Nanobody design against a Sclerotinia MalT-like TPR protein

The nanobody covered a largely helical surface of the MalT-like TPR region domain-containing protein from Sclerotinia sclerotiorum, where aromatic side chains lay beside acidic ones. All structures and outcomes here were inferred by computation rather than measured. Numbering is sequential along each chain, not by an antibody scheme.

Target: MYTIPELSELSESPESPELPQLSEITHEYNSAHHQTNPTFAEQGHPKDAPEISKRAFKQYVNLQLIKSCALLEISELDQALGHVEEALFIAEDKNLFYEISKCHLYRGLCFIEMKRWREAKIALVRGVNVRGWGGRVEELMREVQMRIDEDKRGRNQEA

Starting nanobody: QVQLVESGGGSVQAGGSLRLSCAASGQTSSINVVGWFRQAPGKEREGVAALNTNYGLTYYADSVKGRFTVSLDNAKNTVYLQMNSLKPEDTALYYCAASTSIFLSSFMRGNADYWGQGTQVTVSA

In silico complex, binder last:
Amino acid sequence: MYTIPELSELSESPESPELPQLSEITHEYNSAHHQTNPTFAEQGHPKDAPEISKRAFKQYVNLQLIKSCALLEISELDQALGHVEEALFIAEDKNLFYEISKCHLYRGLCFIEMKRWREAKIALVRGVNVRGWGGRVEELMREVQMRIDEDKRGRNQEA
Amino acid sequence: QVQLVESGGGSVQAGGSLRLSCAASGQTSSINVVGWFRQAPGKEREGVAALNTNYGLTYYADSVKGRFTVSLDNAKNTVYLQMNSLKPEDTALYYCAASTSIFLSSFMRGNADYWGQGTQVTVSA
């Protein structure tokens, strides 16, 4: 069974200064949402309401990715993927383009642990532009390709 | 168990507004996502709007963005759907739904644990 040591380092956050603590994420989100909710009710037209801060949505997305990393460390793979998929759902809806790339990188990491090599390859390609990951992503893609090739040889030998 | 009861449906002319209510009762502390679905005649049920109760995060289907607002009154355990600028294509049976899952994504795909019986909204041209 292949374990990726970088997932342990990833749960420490490769951009640690940029990943706030959970309590900080929750506080900023509640403050932004509180200010937005009264505005929605008072305007009567949701399209005229100020957008809930992109910062709050970015923080929610990053919270889901942090939870995914923690779950990967304890091999709760389906739950880890669920948190990444939730993050991606929100990031796509809010056009958070950088966060979309982060979500795809983390999907790739989940698929690697699940040994879903082809899905990992596709996700990693979409996640190549995440800050601080360039060389790591290329290494992961090479490893994933080797695993795809090994699976092909194994199936051909059994056939 | 959670029970959901919708109200506020009715008939309105295009351009008008309606406010749907959904009173929740029972073990509501287990609920993490609430929202609204609709089903027009001959169509599949679709997610309309949802709210994560822990973070107040909202999600809207593209067809209703800018026109509909979902909100929650925790004191009354009541979920609202404010529908403005209504169009004939908004005509449908509207369902309140609730989920113990924390995920808006799974909820909007129709994975909800509790469902109301629905309230009819009819928008005439």
């Amino acid at each position: 069974m292949y374990t990726i040591p970088e997932l342990s380092e990833l749960s420490e956050s490769p951009e640690s200064p940029e990943l706030p603590q959970l309590s900080e994420i929750t506080h900023e989100y509640n403050s932004a949402h509180h200010q937005t909710n009264p505005t929605f009710a008072e305007q009567g037209h949701p399209k005229d309401a100020p957008e809930i801060s992109k910062r709050a949505f970015k923080q929610y997305v990053n919270l889901q990715l942090i939870k995914s990393c923690a779950l990967l460390e304890i091999s709760e793979l389906d739950q880890a993927l669920g948190h990444v998929e939730e993050a991606l759902f929100i990031a796509e809806d809010k056009n958070l383009f950088y966060e979309i790339s982060k979500c795809h990188l983390y999907r790739g990491l989940c698929f690697i642990e699940m040994k879903r090599w082809r899905e990992a390859k596709i996700a990693l390609v979409r996640g190549v532009n995440v800050r601080g990951w360039g060389g790591r992503v290329e290494e992961l893609m090479r490893e994933v390709q080797m695993r795809i090739d090994e699976d092909k040889r194994g199936r051909n030998q059994e056939a | 168990q959670v029970q959901l009861v919708e109200s506020g449906g009715g008939s309105v002319q295009a351009g008008g507004s309606l406010r749907l209510s959904c009173a929740a009762s029972g073990q509501t502390s287990s609920i993490n996502v609430v929202g609204w679905f609709r089903q027009a005649p001959g169509k599949e049920r679709e997610g309309v709007a949802a709210l994560n109760t822990n973070y107040g995060l909202t999600y809207y289907a593209d067809s209703v963005k800018g026109r509909f607002t979902v909100s929650l009154d925790n004191a009354k355990n009541t979920v609202y759907l404010q529908m403005n600028s209504l169009k004939p294509e908004d005509t449908a049976l509207y369902y309140c739904a609730a989920s113990t899952s924390i995920f808006l994504s799974s909820f909007m795909r129709g994975n909800a644990d509790y469902w109301g019986q629905g309230t009819q909204v009819t928008v005439s041209a």

At the start, CDR2 residues Tyr55 and Leu57 lay against the target's Tyr60 and its neighbours, while CDR2 Tyr59 met target Phe89 and Asp93. CDR3 residues 103 to 105 gathered around target Glu86.

Round 1. Y55I, L57I and T58Y yielded a binder predicted to grip the target about as firmly as the running best, the starting design, which stayed. Ile55 kept target Tyr60 but gave up Leu63 and Tyr29, including a backbone hydrogen bond. Ile57 kept leucine's partners, and Tyr58 only grazed the target. As the binder shifted, its Asp62 left the like-charged target Asp93, so gains and losses may have cancelled.

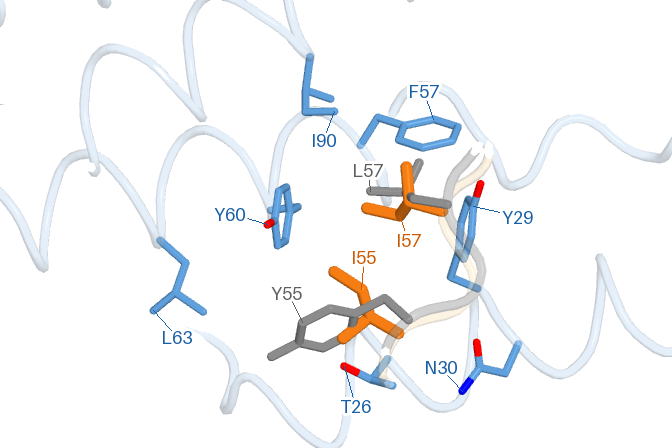
Y55I and L57I near target Tyr29, Phe57 and Tyr60, with old side chains gray, new ones orange and target residues blue. The close-ups each come from a single predicted structure, whose polar contacts are dashed; only those that persist from model to model count as bonds in the text.

Round 2. Y55I, L57I and S105V left the predicted hold tighter, and all three were carried forward. The isoleucines made the same contacts as in round 1. Val105 traded serine's side-chain hydrogen bond to target Glu86 for packing against it, keeping the backbone bond and the Phe89 contact. The pose also moved, and no single edit could be credited.

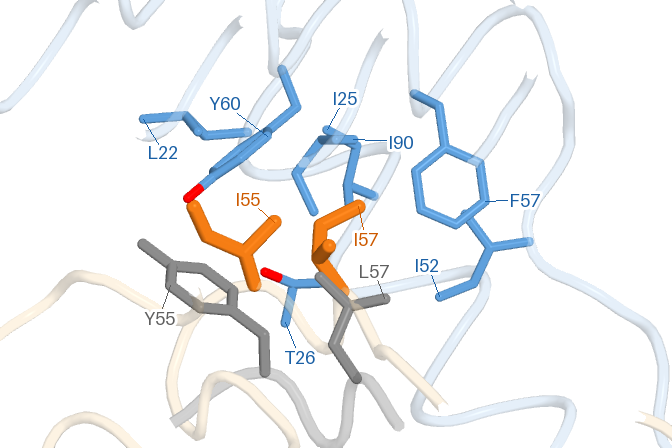
Y55I and L57I with target Ile52, Phe57 and Tyr60.

Round 3. The T58Y variant was predicted to bind about as strongly as the running best and was not kept. Threonine had only brushed target Ile52 and Phe57, whereas tyrosine rested against both, and binder Leu104 reached target Phe89. Why the added packing brought nothing was unclear.

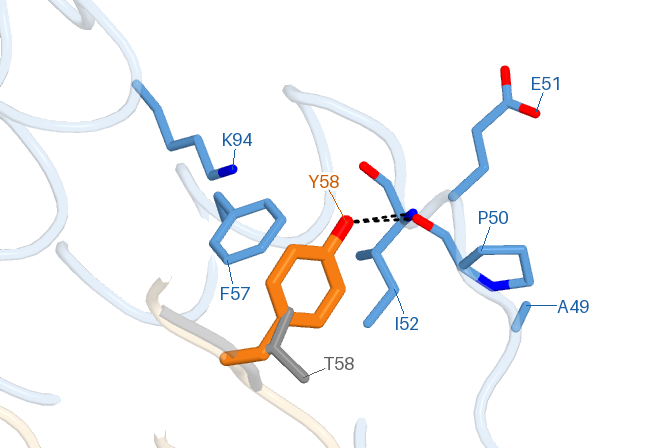
T58Y near target Ile52 and Phe57, with the old binder laid onto the new pose.

Round 4. N52Q with V105F gave a binder expected to grip less firmly, and both were dropped. The longer Gln52 gained a hydrogen bond to target Tyr60, and Phe105 added target Glu85 to valine's contacts. The pose shifted, perhaps to accommodate the bulk, but the contacts did not explain the loss.

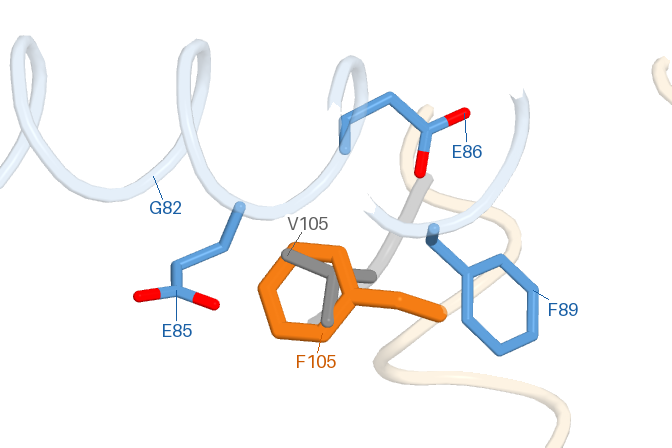
V105F with target Glu85, Glu86 and Phe89.

Round 5. I55L with V105S left the modelled hold about as it was, so the running best stood. Leu55 reached target Leu22 as well as Tyr60, and Ser105 recovered its side-chain hydrogen bond to target Glu86. Unless the effects cancelled, both positions had some latitude.

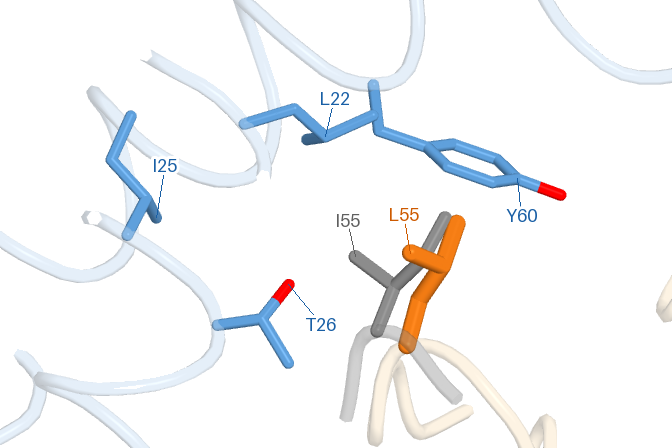
I55L with target Leu22, Ile25 and Tyr60.

Round 6. With I55Y and F103N, predicted binding was far weaker, and the variant was discarded. It could not be placed reliably on the target. Tyr55 had been tolerated in the starting design, so suspicion fell on losing Phe103, whose ring had covered target Gly82, His83 and Glu86, though that edit was not isolated.

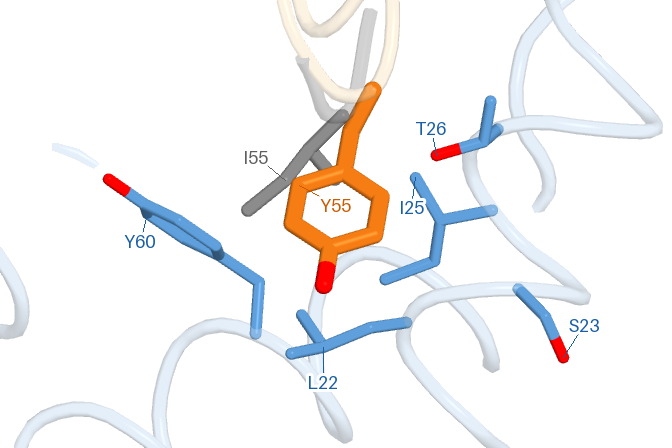
I55Y near target Leu22 and Tyr60, laid onto the earlier design's pose.

Round 7. S106D yielded a binder predicted to grip more firmly, and it became the running best. Neither serine nor aspartate touched the target consistently, so contacts offered no explanation. An effect on the shape of CDR3 was one possibility.

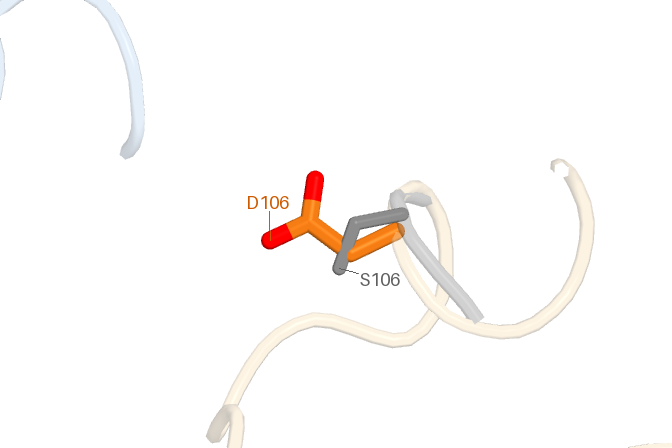
S106D, with the old binder laid onto the new pose and no target residue close enough to draw.

Round 8. Y59L left the predicted hold much looser and was rejected. Tyrosine had lain against target Phe89 and Asp93, and with leucine no dependable binding arrangement emerged. A shorter, branched side chain probably could not replace the flat ring.

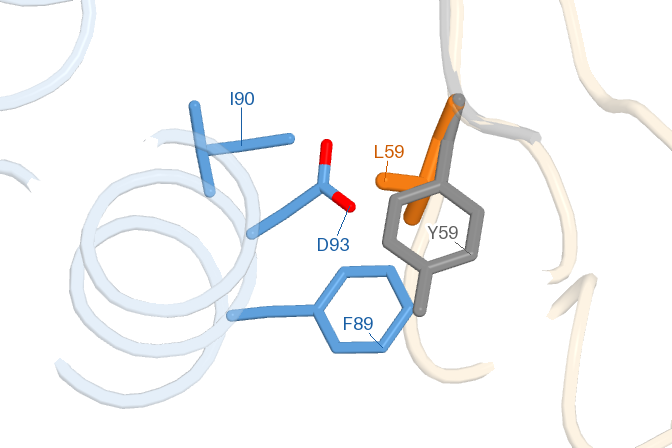
Y59L near target Phe89, Ile90 and Asp93, laid onto the earlier design's pose.

Round 9. The Y59F variant was expected to bind about as strongly as the running best, which retained its tyrosine. Phenylalanine preserved the contacts with target Phe89 and Asp93. Taken with round 8, this suggested that the ring mattered and the hydroxyl was dispensable.

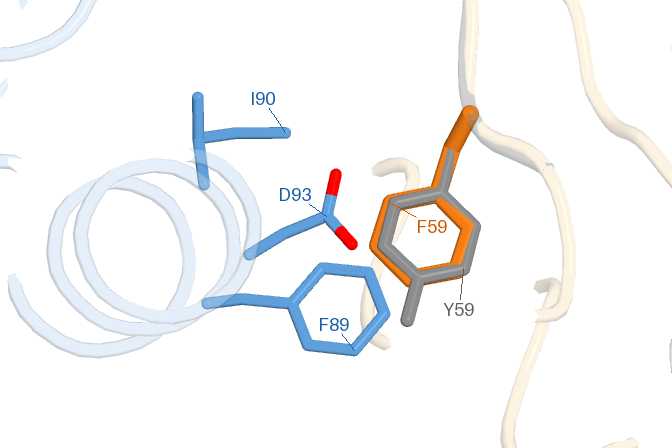
Y59F near target Phe89 and Asp93, with the old binder laid onto the new pose.

Round 10. I57V produced a binder with a far weaker predicted grip, so isoleucine stayed. Valine kept target Tyr60 but exchanged Phe57 for Tyr29 as the binder moved. One carbon shorter, it apparently could not fill the space between the Phe57 and Tyr60 rings.

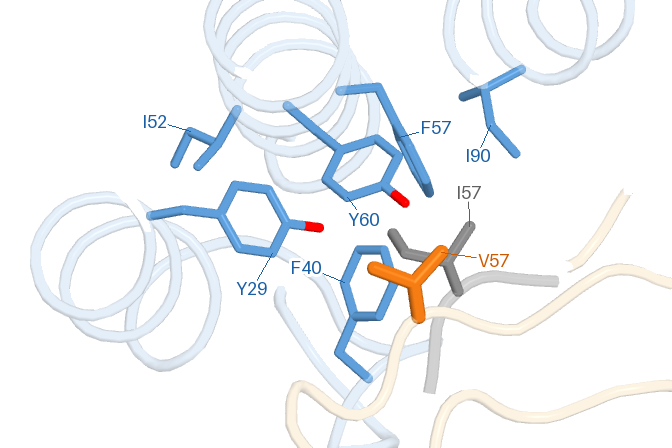
I57V with target Tyr29, Phe57 and Tyr60.

Round 11. I102E with V105S left the computed hold tighter, and both were carried forward. Ile102 had only skimmed the target, whereas Glu102 formed a salt bridge with its Lys67. Ser105 again hydrogen-bonded to target Glu86 through its side chain. Since restoring serine had brought no gain in round 5, the salt bridge was the likelier cause, although neither edit was tested alone. In the shifted pose, binder Ile57 touched target Tyr29, Ala56, Phe57 and Tyr60.

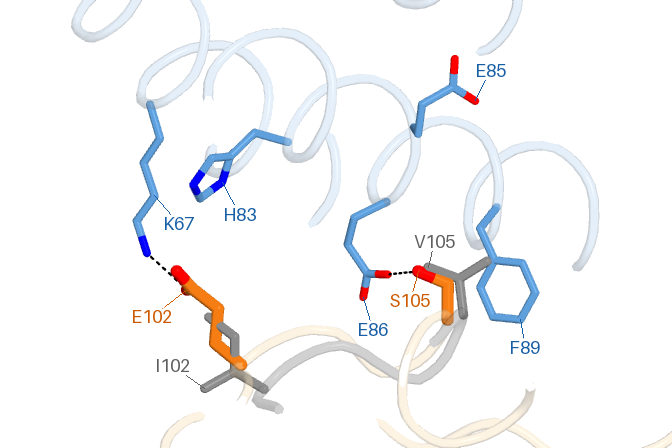
I102E and V105S with target Lys67, Glu86 and Phe89.

Round 12. The variant carrying I57L, Y59W and S105E was predicted to bind far less strongly and was set aside. Leu57 lost target Tyr29 and Ala56 while gaining Ile90, and Trp59 added a hydrogen bond to target Asp93. Glu105 forfeited the side-chain bond to target Glu86 and put a like charge beside it, a plausible penalty. The binder shifted, losing both the Glu102 salt bridge and its Thr58 contact with target Ile52.

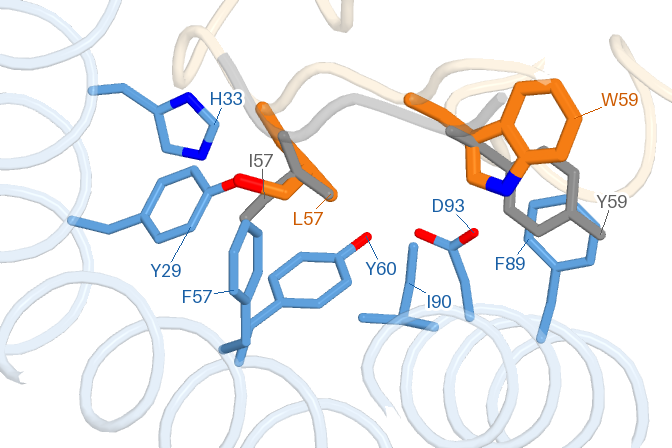
I57L and Y59W with target Tyr29, Phe57, Tyr60, Phe89 and Asp93.

Round 13. I57T, L104N and S105H yielded a binder expected to grip far less firmly, and none was kept. Its position on the target was uncertain. Polar groups had replaced Ile57 among the target's aromatics and Leu104 against target Ile90, while histidine replaced the small serine beside target Glu86. Any of these could have been responsible.

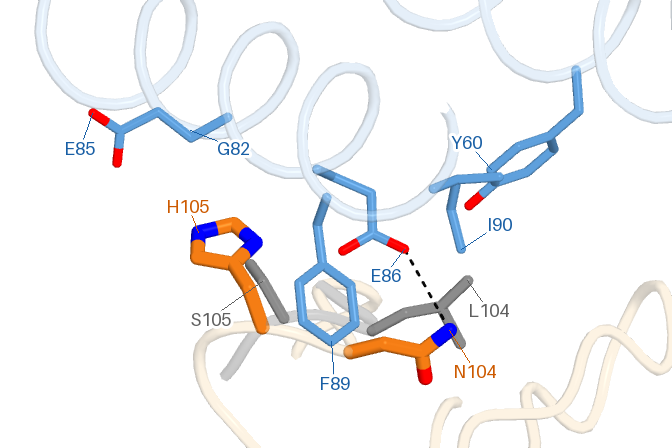
L104N and S105H with target Glu86, Phe89 and Ile90.

Round 14. I57F, Y59F and F103D left the predicted hold much looser, and the running best stood. No trustworthy complex emerged. Phe59 had been harmless alone, which pointed to crowding by the ring at binder position 57, or to Asp103 replacing an aromatic with a negative charge beside target Glu86.

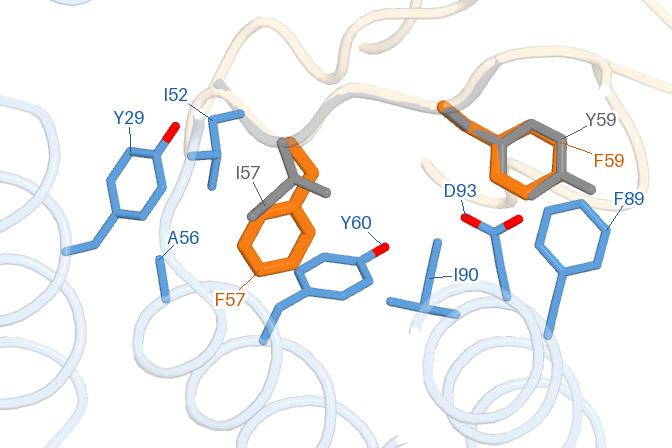
I57F and Y59F near target Tyr29, Tyr60 and Phe89, laid onto the earlier design's pose.

Round 15. With I55R, I57V and S105E, modelled binding was far weaker, and the edits were dropped. The variant found no convincing placement. Val57 had already been costly alone, Arg55 brought charge to a nonpolar contact with target Tyr29 and Tyr60, and Glu105 again risked repelling target Glu86.

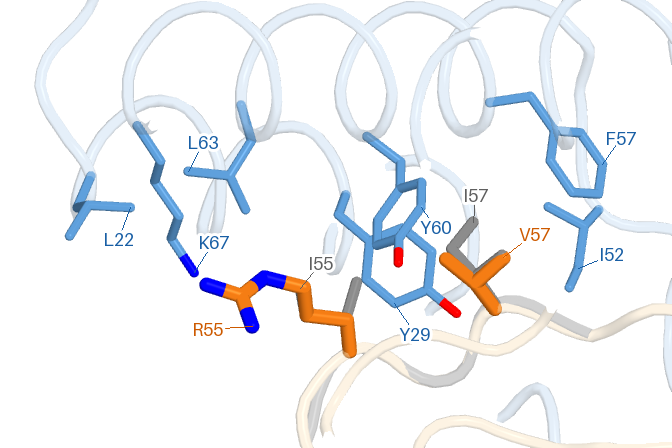
I55R and I57V near target Tyr29, Phe57 and Tyr60, laid onto the earlier design's pose.

The best design was that of round 11, carrying Y55I, L57I, I102E and S106D, with serine back at 105. Its interface was modelled with confidence, and it was predicted to bind far more strongly than the starting nanobody.

Final nanobody: QVQLVESGGGSVQAGGSLRLSCAASGQTSSINVVGWFRQAPGKEREGVAALNTNIGITYYADSVKGRFTVSLDNAKNTVYLQMNSLKPEDTALYYCAASTSEFLSDFMRGNADYWGQGTQVTVSA

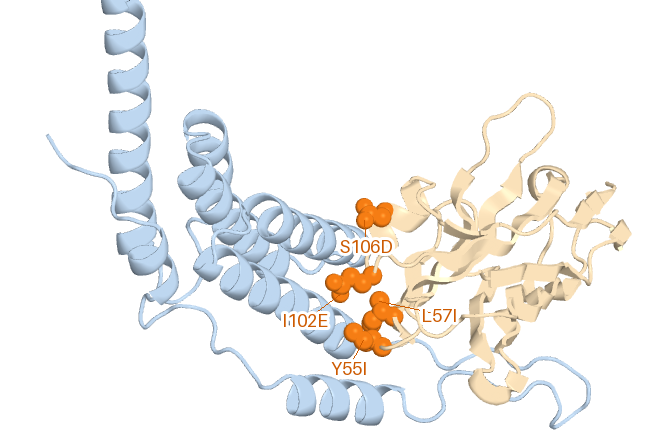
The final complex, with the target pale blue, the binder pale orange and side chains that differ from the start as orange spheres.

The predictions favored aliphatic CDR2 side chains against the target's Tyr29, Phe57 and Tyr60: isoleucine at binder position 57 and isoleucine, or perhaps leucine, at 55. Binder position 59 wanted tyrosine or phenylalanine against target Phe89. In CDR3, the favored arrangement had Glu102 facing target Lys67, Phe103 over target Gly82 and His83, Leu104 on target Ile90, and a small residue at 105, with the backbones of 104 and 105 hydrogen-bonding to target Glu86. Asp106 helped without steady contact. The clearest things to avoid were valine at 57 and leucine at 59. On weaker evidence from combined edits, the predictions also disfavored polar replacements at 57, 103 or 104, bulk at 105, and acidic side chains beside target Glu86.